The target is a DM2 domain-containing protein, and the binder is a nanobody of 123 residues. The site on the target is mostly helical, with some adjoining loop. It offers hydrophobic side chains such as Phe61, Leu62, Leu64, Ile70, Phe78 and Tyr82, along with charged ones such as Glu68, Glu74, Lys77 and Lys81.

Target sequence: MSFETIQAEITALRADVKALTKLVRKVKSTQEDPTGEKAKERAANNGFNRKQEVTPKLREFLGLAEGELISRSEVTKFINKYITEKGLKHPDNGRQLILDEKLKDLLQPPADVVVTYLNLQKYLSPHYVKKA

Starting nanobody: QVQLVESGGGLVQAGGSLRLSCTASGRTSSIFRVAWFRQAPGKERDRVSAIFWETGSTWYHDSVKGRFTISRDNAKNTVYLQMNSLKPEDTAVYYCAAAPIGYNIDNPAGAYWGQGTQVTVSS

Predicted starting complex, target first:
Amino acid sequence: MSFETIQAEITALRADVKALTKLVRKVKSTQEDPTGEKAKERAANNGFNRKQEVTPKLREFLGLAEGELISRSEVTKFINKYITEKGLKHPDNGRQLILDEKLKDLLQPPADVVVTYLNLQKYLSPHYVKKA
Amino acid sequence: QVQLVESGGGLVQAGGSLRLSCTASGRTSSIFRVAWFRQAPGKERDRVSAIFWETGSTWYHDSVKGRFTISRDNAKNTVYLQMNSLKPEDTAVYYCAAAPIGYNIDNPAGAYWGQGTQVTVSS
Repeated sequence: MSFETIQAEITALRADVKALTKLVRKVKSTQEDPTGEKAKERAANNGFNRKQEVTPKLREFLGLAEGELISRSEVTKFINKYITEKGLKHPDNGRQLILDEKLKDLLQPPADVVVTYLNLQKYLSPHYVKKA
Repeated sequence: QVQLVESGGGLVQAGGSLRLSCTASGRTSSIFRVAWFRQAPGKERDRVSAIFWETGSTWYHDSVKGRFTISRDNAKNTVYLQMNSLKPEDTAVYYCAAAPIGYNIDNPAGAYWGQGTQVTVSS
């Protein structure tokens, strides 16, 4: 067996060890955070996921208690759930919305504006109360 | 339509623990939020704790923070209220309520209610 053959086998072995090390780290991460609680905690410190105060209209729409905080990501998820459950998507253009009375009262878009998934956040933004 | 059945109430000594269960049936996919309320004789009904059905995010009234824990089991369509370090002032009928999105769970007309379960904490 030549020196060059031995070096090639060592190189291949090192590659296999590297791949196995990567896999072991992945398994260890899953075992140490099996429910994803540590990952959820890091996401909760993110600005979009930080819980914050909302206006009385949004609080009542979502069934929040007085003083109860909610993140922008949760509000978006819940509004999207409402849109889906009430069938408020435009039948020919899934990005456009046809608002019902409750969602019109919440978002209060100008009469000449078509609300879409792209501009929805603009009309939700007034409902996030800034902390002084 | 959603039907709610509470269970797990009873008599317990101060400092003790109870776990309440609220099992939902019927059109449970419409449930957005579940809350526990309590009402003592001669008192108004107060919200004790609440949970968002889909995300599991929780809320607690200040009087029960650190002692009560709300949780859910999606597979069983069940919400739990673990009540630890119970005090005589926790004595009340405990109600489970569920509401679809767009309805305020504090408004009785917009929520589904269980029949209630009695919790009595003796000194």

Residues are numbered sequentially along each chain, without an antibody numbering scheme. Every structure here is a prediction, and every outcome is calculated from one rather than measured. Each step mutates the nanobody and is compared with the reference, the best design up to that point.

In the starting model, the nanobody's Phe32, Phe52 and Ile101 meet around the target's Phe78, while its Arg33 and Arg47 pair with the target's Glu68.

## Step 1: positions 103 and 105

Arginine in place of Tyr103 and threonine in place of Ile105 are predicted to strengthen binding. Both old CDR3 side chains only graze the target. Arg103 sits near the target's Lys102, a like charge, and Thr105 makes no lasting contact, so the contacts don't explain the gain. This design becomes the reference.

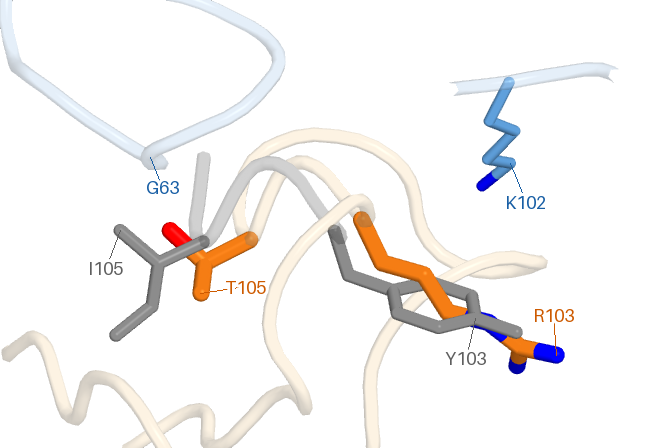
Arg103 and Thr105 with the target's Gly63 and Lys102; in the close-ups, old side chains are gray, new ones orange and target residues blue. The close-ups each come from a single predicted structure, whose polar contacts are dashed; only those that persist from model to model count as bonds in the text.

## Step 2: positions 32 and 102

With tyrosine in place of Phe32 and proline in place of Gly102, predicted binding is much weaker. The new hydroxyl in CDR1 hydrogen-bonds to the backbone of the target's Leu62. But Gly102's backbone hydrogen bonds to the target's Phe61 and Lys102 disappear, and proline, which has no amide hydrogen to donate, only brushes Glu85 and Lys86. The nanobody shifts, and its Phe52 and Thr55 come off the target's Phe78.

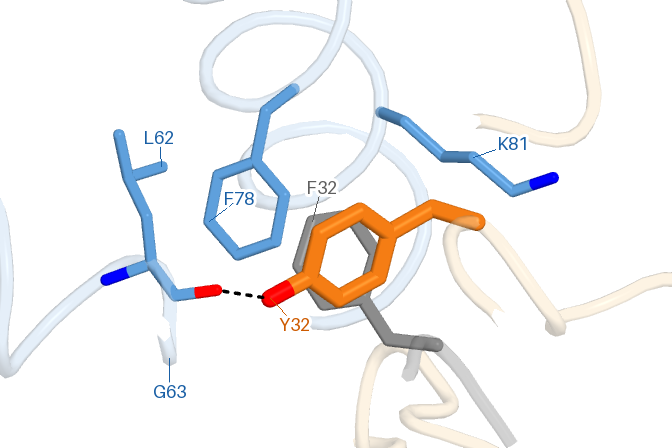
Tyrosine in place of Phe32, with the target's Leu62, Gly63, Phe78 and Lys81.

## Step 3: positions 33, 57 and 102

Valine in place of Arg33, alanine in place of Ser57 and aspartate in place of Gly102 make a far poorer predicted binder, with no reliable placement on the target. In the reference, Arg33 forms a salt bridge with the target's Glu68 and a hydrogen bond to its Gly63 backbone. Valine's side chain can do neither, though the other mutations may share the blame.

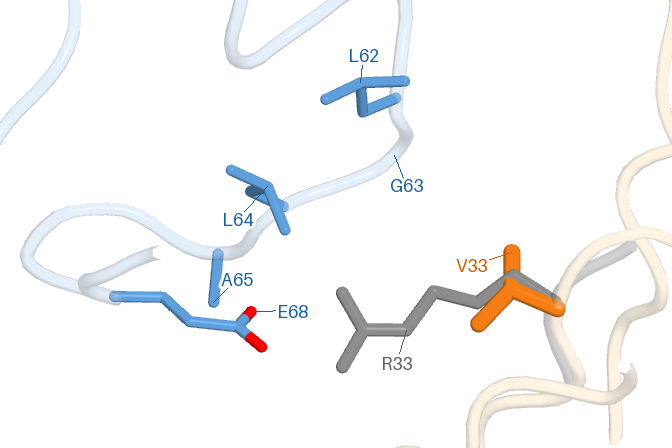
Valine in place of Arg33, overlaid on the reference pose, with the target's Gly63 and Glu68.

## Step 4: positions 33, 54 and 110

Alanine in place of Arg33, aspartate in place of Glu54 and tyrosine in place of Gly110 are strongly disfavored by the calculation. The binding mode is uncertain. Alanine gives up the bridge to the target's Glu68, and the shorter aspartate may not reach the target's Lys81 as Glu54 does. Gly110 has no stable contact to lose.

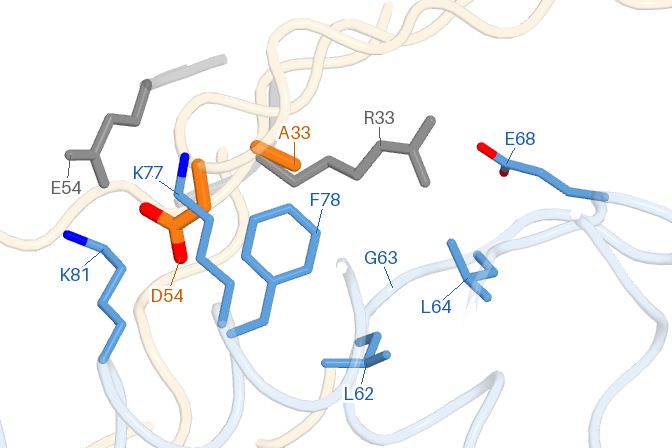
Ala33 and Asp54, overlaid on the reference pose, with the target's Glu68, Lys77 and Lys81.

## Step 5: positions 32 and 104

The design with arginine in place of Phe32 and tyrosine in place of Asn104 is far inferior by the score. It finds no convincing pose. Phe32 rests against the target's Leu62, Phe78 and Lys81, probably a poor setting for a positive charge. Tyrosine also adds bulk where Asn104 just skims the target's Glu60.

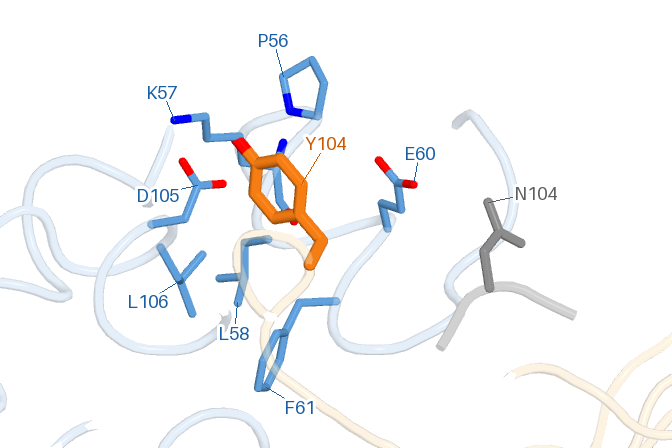
Tyrosine in place of Asn104, overlaid on the reference pose, with the target's Glu60 and Phe61.

## Step 6: positions 33, 52 and 102

Glutamine in place of Arg33, leucine in place of Phe52 and proline in place of Gly102 are predicted to weaken binding. Gln33 hydrogen-bonds to the target's Glu68, and the nanobody's Arg47 picks up a salt bridge there, perhaps softening the loss. In a shifted pose, Leu52 lies against the target's Glu74 instead of Leu64 and Phe78. Pro102 trades glycine's hydrogen bonds for contact with the target's Tyr82 and Lys86.

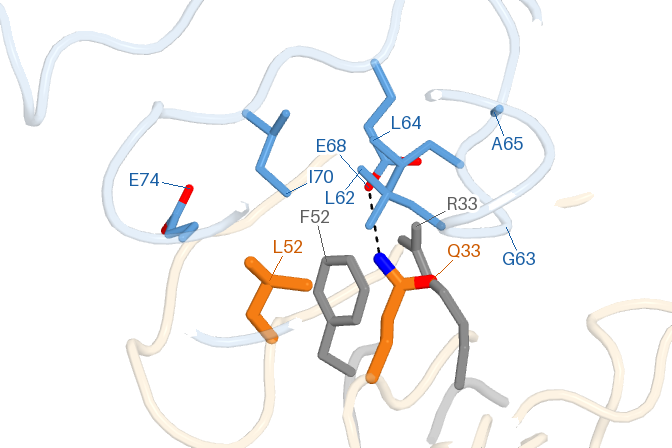
Gln33 and Leu52, with the target's Leu64, Glu68, Ile70 and Glu74.

## Step 7: positions 32, 102 and 104

Tyrosine in place of Phe32, proline in place of Gly102 and glycine in place of Asn104 give a better predicted binder. The pose shifts, and Pro102 settles against the target's Phe61, Leu62, Phe78 and Tyr82. Tyr32 keeps phenylalanine's packing while adding a hydrogen bond to the target's Leu62 backbone. The nanobody's Ile101 moves from the target's Phe61 and Leu62 to Glu85.

Only Gly104 separates this design from step 2, so it accounts for the reversal. It holds no steady contact itself, which suggests that its flexibility lets CDR3 seat the proline. All three mutations are carried forward.

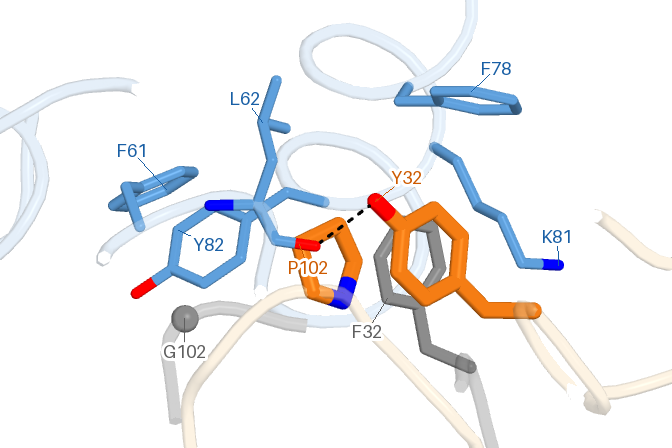
Tyr32 and Pro102, with the target's Phe61, Leu62, Phe78, Lys81 and Tyr82.

## Step 8: positions 31, 58 and 103

With phenylalanine in place of Ile31, serine in place of Thr58 and methionine in place of Arg103, the design is superior by the score. Position 31 still only grazes the target's Lys81, and 58 stays clear of the interface. Arg103 leans on the target's Phe61, whereas Met103 lightly touches the stretch from Glu60 to Gly63. Removing a positive charge near the target's Lys102 could help, but the contacts give no clear explanation. This is the new reference.

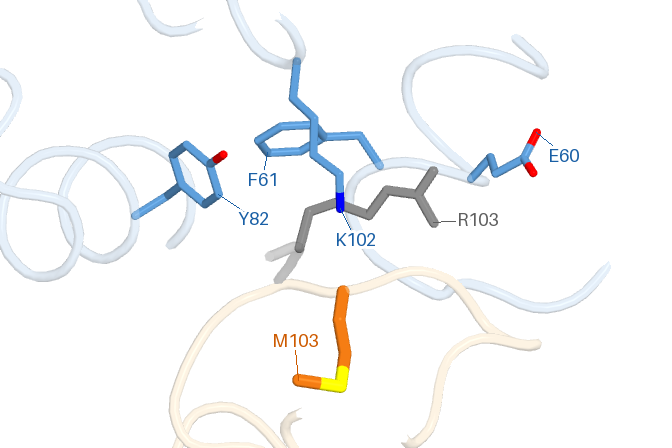
Methionine in place of Arg103, with the target's Glu60, Phe61, Tyr82 and Lys102.

## Step 9: positions 33, 101 and 103

Predicted binding is far weaker with asparagine in place of Arg33, arginine in place of Ile101 and tyrosine in place of Met103. No dependable complex emerges. Arg101 might seem a good partner for the target's Glu85, which Ile101 touches, but Lys81 and Lys86 are nearby. The neutral Asn33 also cannot form a salt bridge with the target's Glu68.

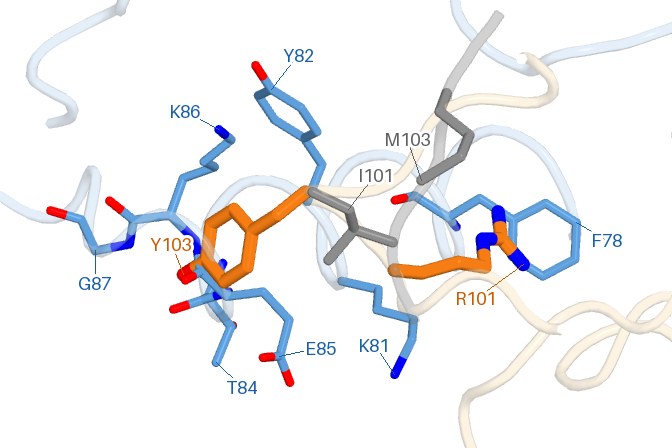
Arg101 and Tyr103, overlaid on the reference pose, with the target's Lys81, Tyr82, Glu85 and Lys86.

## Step 10: positions 30, 52 and 102

The calculation heavily disfavors phenylalanine in place of Ser30, aspartate in place of Phe52 and isoleucine in place of Pro102. The pose is unresolved. Phe52 covers the target's Leu64, Ile70 and Phe78, where burying an acid would probably be costly. Isoleucine may not fit as proline does against the target's Phe78 and Tyr82, while Ser30 is peripheral.

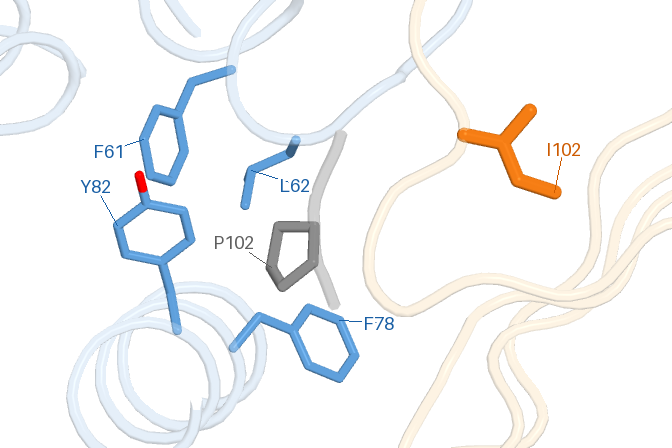
Isoleucine in place of Pro102, with the target's Phe61, Leu62, Phe78 and Tyr82.

## Step 11: positions 55, 101 and 103

Tyrosine in place of Thr55, phenylalanine in place of Ile101 and alanine in place of Met103 are predicted to weaken binding greatly. Tyr55 still touches the target's Phe78 but loses threonine's hydrogen bond to Glu74. Its bulk may be why the nanobody's Phe52 leaves the target's Leu64 and Ile70. New contacts, from Phe101 to the target's Tyr82 and from Ala103 to its Leu62 and Lys102, do not compensate.

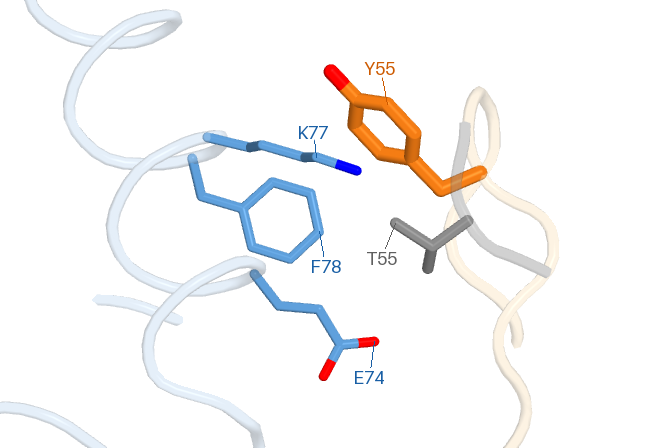
Tyrosine in place of Thr55, with the target's Glu74, Lys77 and Phe78.

## Step 12: positions 31, 59 and 105

Aspartate in place of Phe31, histidine in place of Trp59 and glutamine in place of Thr105 yield a much poorer predicted binder. The model cannot place it with confidence. Trp59 spreads its broad ring over the target's Ala65 and Glu68, and histidine offers less surface. Glutamine may also crowd the target's Gly63, where Thr105 now sits.

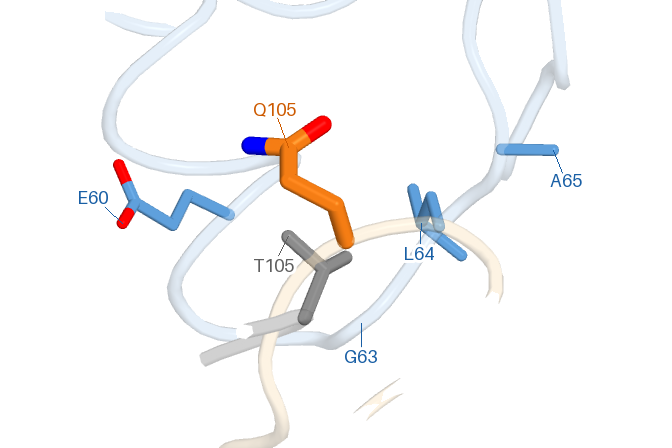
Glutamine in place of Thr105, with the target's Glu60, Gly63, Leu64 and Ala65.

## Step 13: positions 31, 102 and 105

Isoleucine in place of Phe31, glycine in place of Pro102 and isoleucine in place of Thr105, all returns to starting residues, are inferior by the score. Gly102 regains a backbone hydrogen bond to the target's Lys102 but lacks proline's packing on Phe78 and Tyr82. Ile105 only brushes the target's Gly63, and the nanobody's Ser57 loses its bond to the target's Lys51. With Gly104 present, proline's packing may be worth more than the recovered bond.

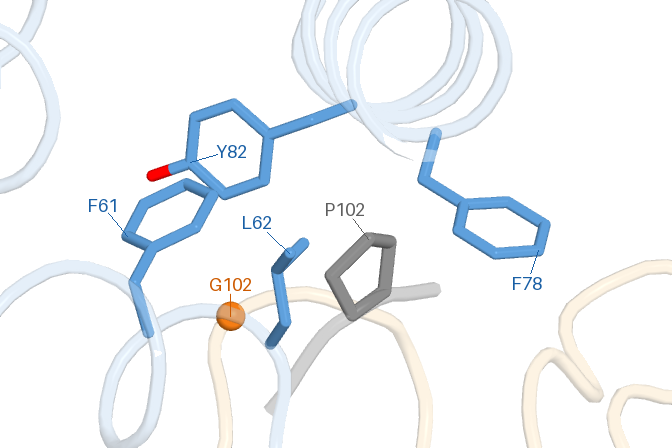
Glycine in place of Pro102, with the target's Phe61, Leu62, Phe78 and Tyr82.

## Step 14: positions 33, 57 and 104

With lysine in place of Arg33, histidine in place of Ser57 and histidine in place of Gly104, predicted binding is much weaker and the pose is in doubt. Lysine keeps the charge facing the target's Glu68, though with less reach. The small Ser57 hydrogen-bonds to the target's Lys51 and Glu74, an arrangement a ring may disrupt. His104 removes the glycine that mattered in step 7.

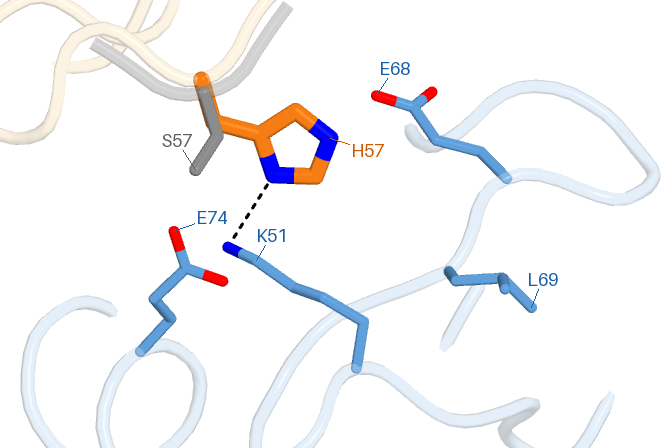
Histidine in place of Ser57, with the target's Lys51, Glu68, Leu69 and Glu74.

## Step 15: positions 33, 52 and 103

Asparagine in place of Arg33, lysine in place of Phe52 and tyrosine in place of Met103 leave the design far inferior by the score, again without a trustworthy pose. Lys52 would bring a charge to the target's Leu64, Ile70 and Phe78. However, the other two mutations also appear in step 9, so the lysine's own cost is unknown.

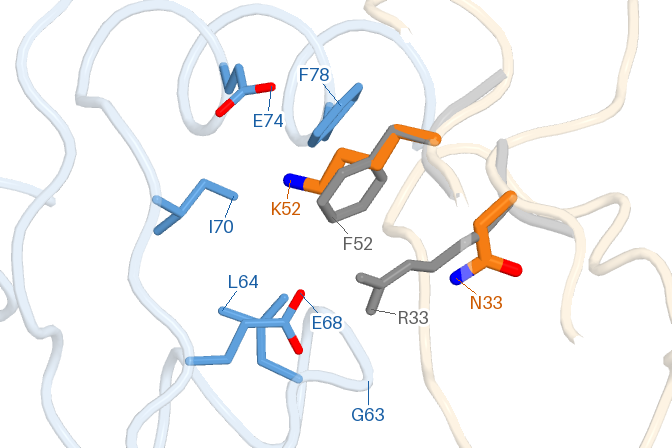
Lys52 and Asn33, overlaid on the reference pose, with the target's Leu64, Glu68, Ile70 and Phe78.

## Step 16: positions 54 and 55

Aspartate in place of Glu54 and lysine in place of Thr55 are sharply disfavored by the calculation. Either acid at 54 merely grazes the target's Lys77, so position 55 is the likelier cause. Lysine loses threonine's hold on the target's Glu74 and Phe78 and only skims Lys77. As in step 11, a larger residue here coincides with Phe52 leaving the target's Leu64 and Ile70.

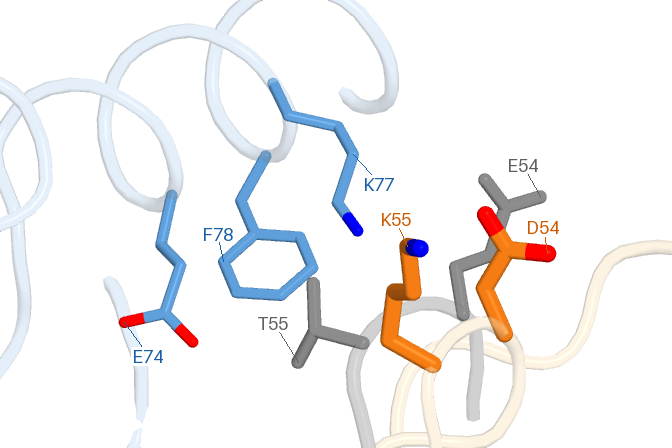
Lys55 and Asp54, with the target's Glu74, Lys77 and Phe78.

## Step 17: positions 33 and 59

Serine in place of Arg33 and aspartate in place of Trp59 are predicted to weaken binding severely. The nanobody adopts a different pose, with Ser33 making no sustained contact and Asp59 just reaching the target's Ala65. Both old residues engage the target's Glu68, which an incoming acid would be expected to repel.

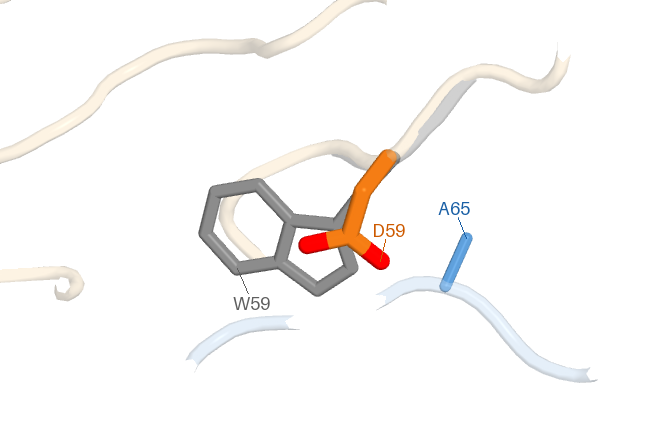
Aspartate in place of Trp59, with the target's Ala65 and the old nanobody overlaid on the new pose.

## Step 18: positions 31, 33 and 57

Lysine in place of Phe31, serine in place of Arg33 and tyrosine in place of Ser57 make a far poorer predicted binder. No well-defined complex results. The bridge to the target's Glu68 is given up again, Tyr57 may be too large beside the target's Lys51 and Glu74, and Lys31 could put a like charge near its Lys81.

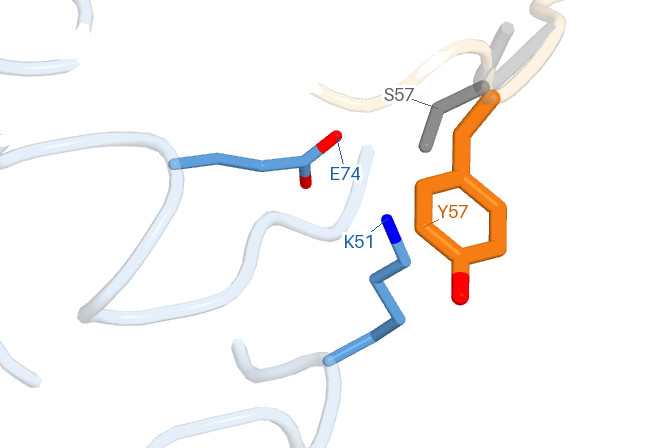
Tyrosine in place of Ser57, overlaid on the reference pose, with the target's Lys51 and Glu74.

## What the target wants

The best design is the one from step 8, carrying Phe31, Tyr32, Ser58, Pro102, Met103, Gly104 and Thr105. It is far superior to the start by the score, and its interface is modelled with confidence.

Final nanobody: QVQLVESGGGLVQAGGSLRLSCTASGRTSSFYRVAWFRQAPGKERDRVSAIFWETGSSWYHDSVKGRFTISRDNAKNTVYLQMNSLKPEDTAVYYCAAAPIPMGTDNPAGAYWGQGTQVTVSS

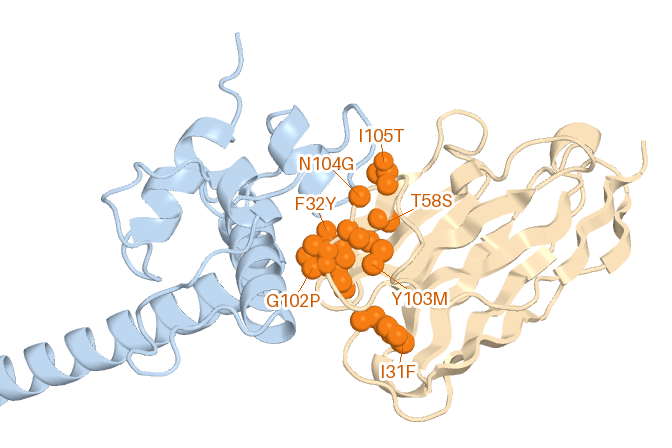
The final complex, with the target pale blue, the nanobody pale orange and side chains that differ from the start as orange spheres.

The predictions favor hydrophobic packing around the target's Phe78, supplied by the nanobody's Tyr32, Phe52 and Pro102. Tyr32 also bonds to the target's backbone, and the tyrosine and proline pair is favored only when Gly104 accompanies it.

Around that core, they favor arginine at 33 and a broad aromatic at 59, both facing the target's Glu68, and small hydroxyl side chains at 55 and 57 to hydrogen-bond with its Glu74.

Designs fare worse when they replace Arg33, put a charge at 32 or 52, shrink Trp59, or add bulk at 55, 57 or 104. These mutations always come with others, so the pattern across steps is firmer than the case against any single one.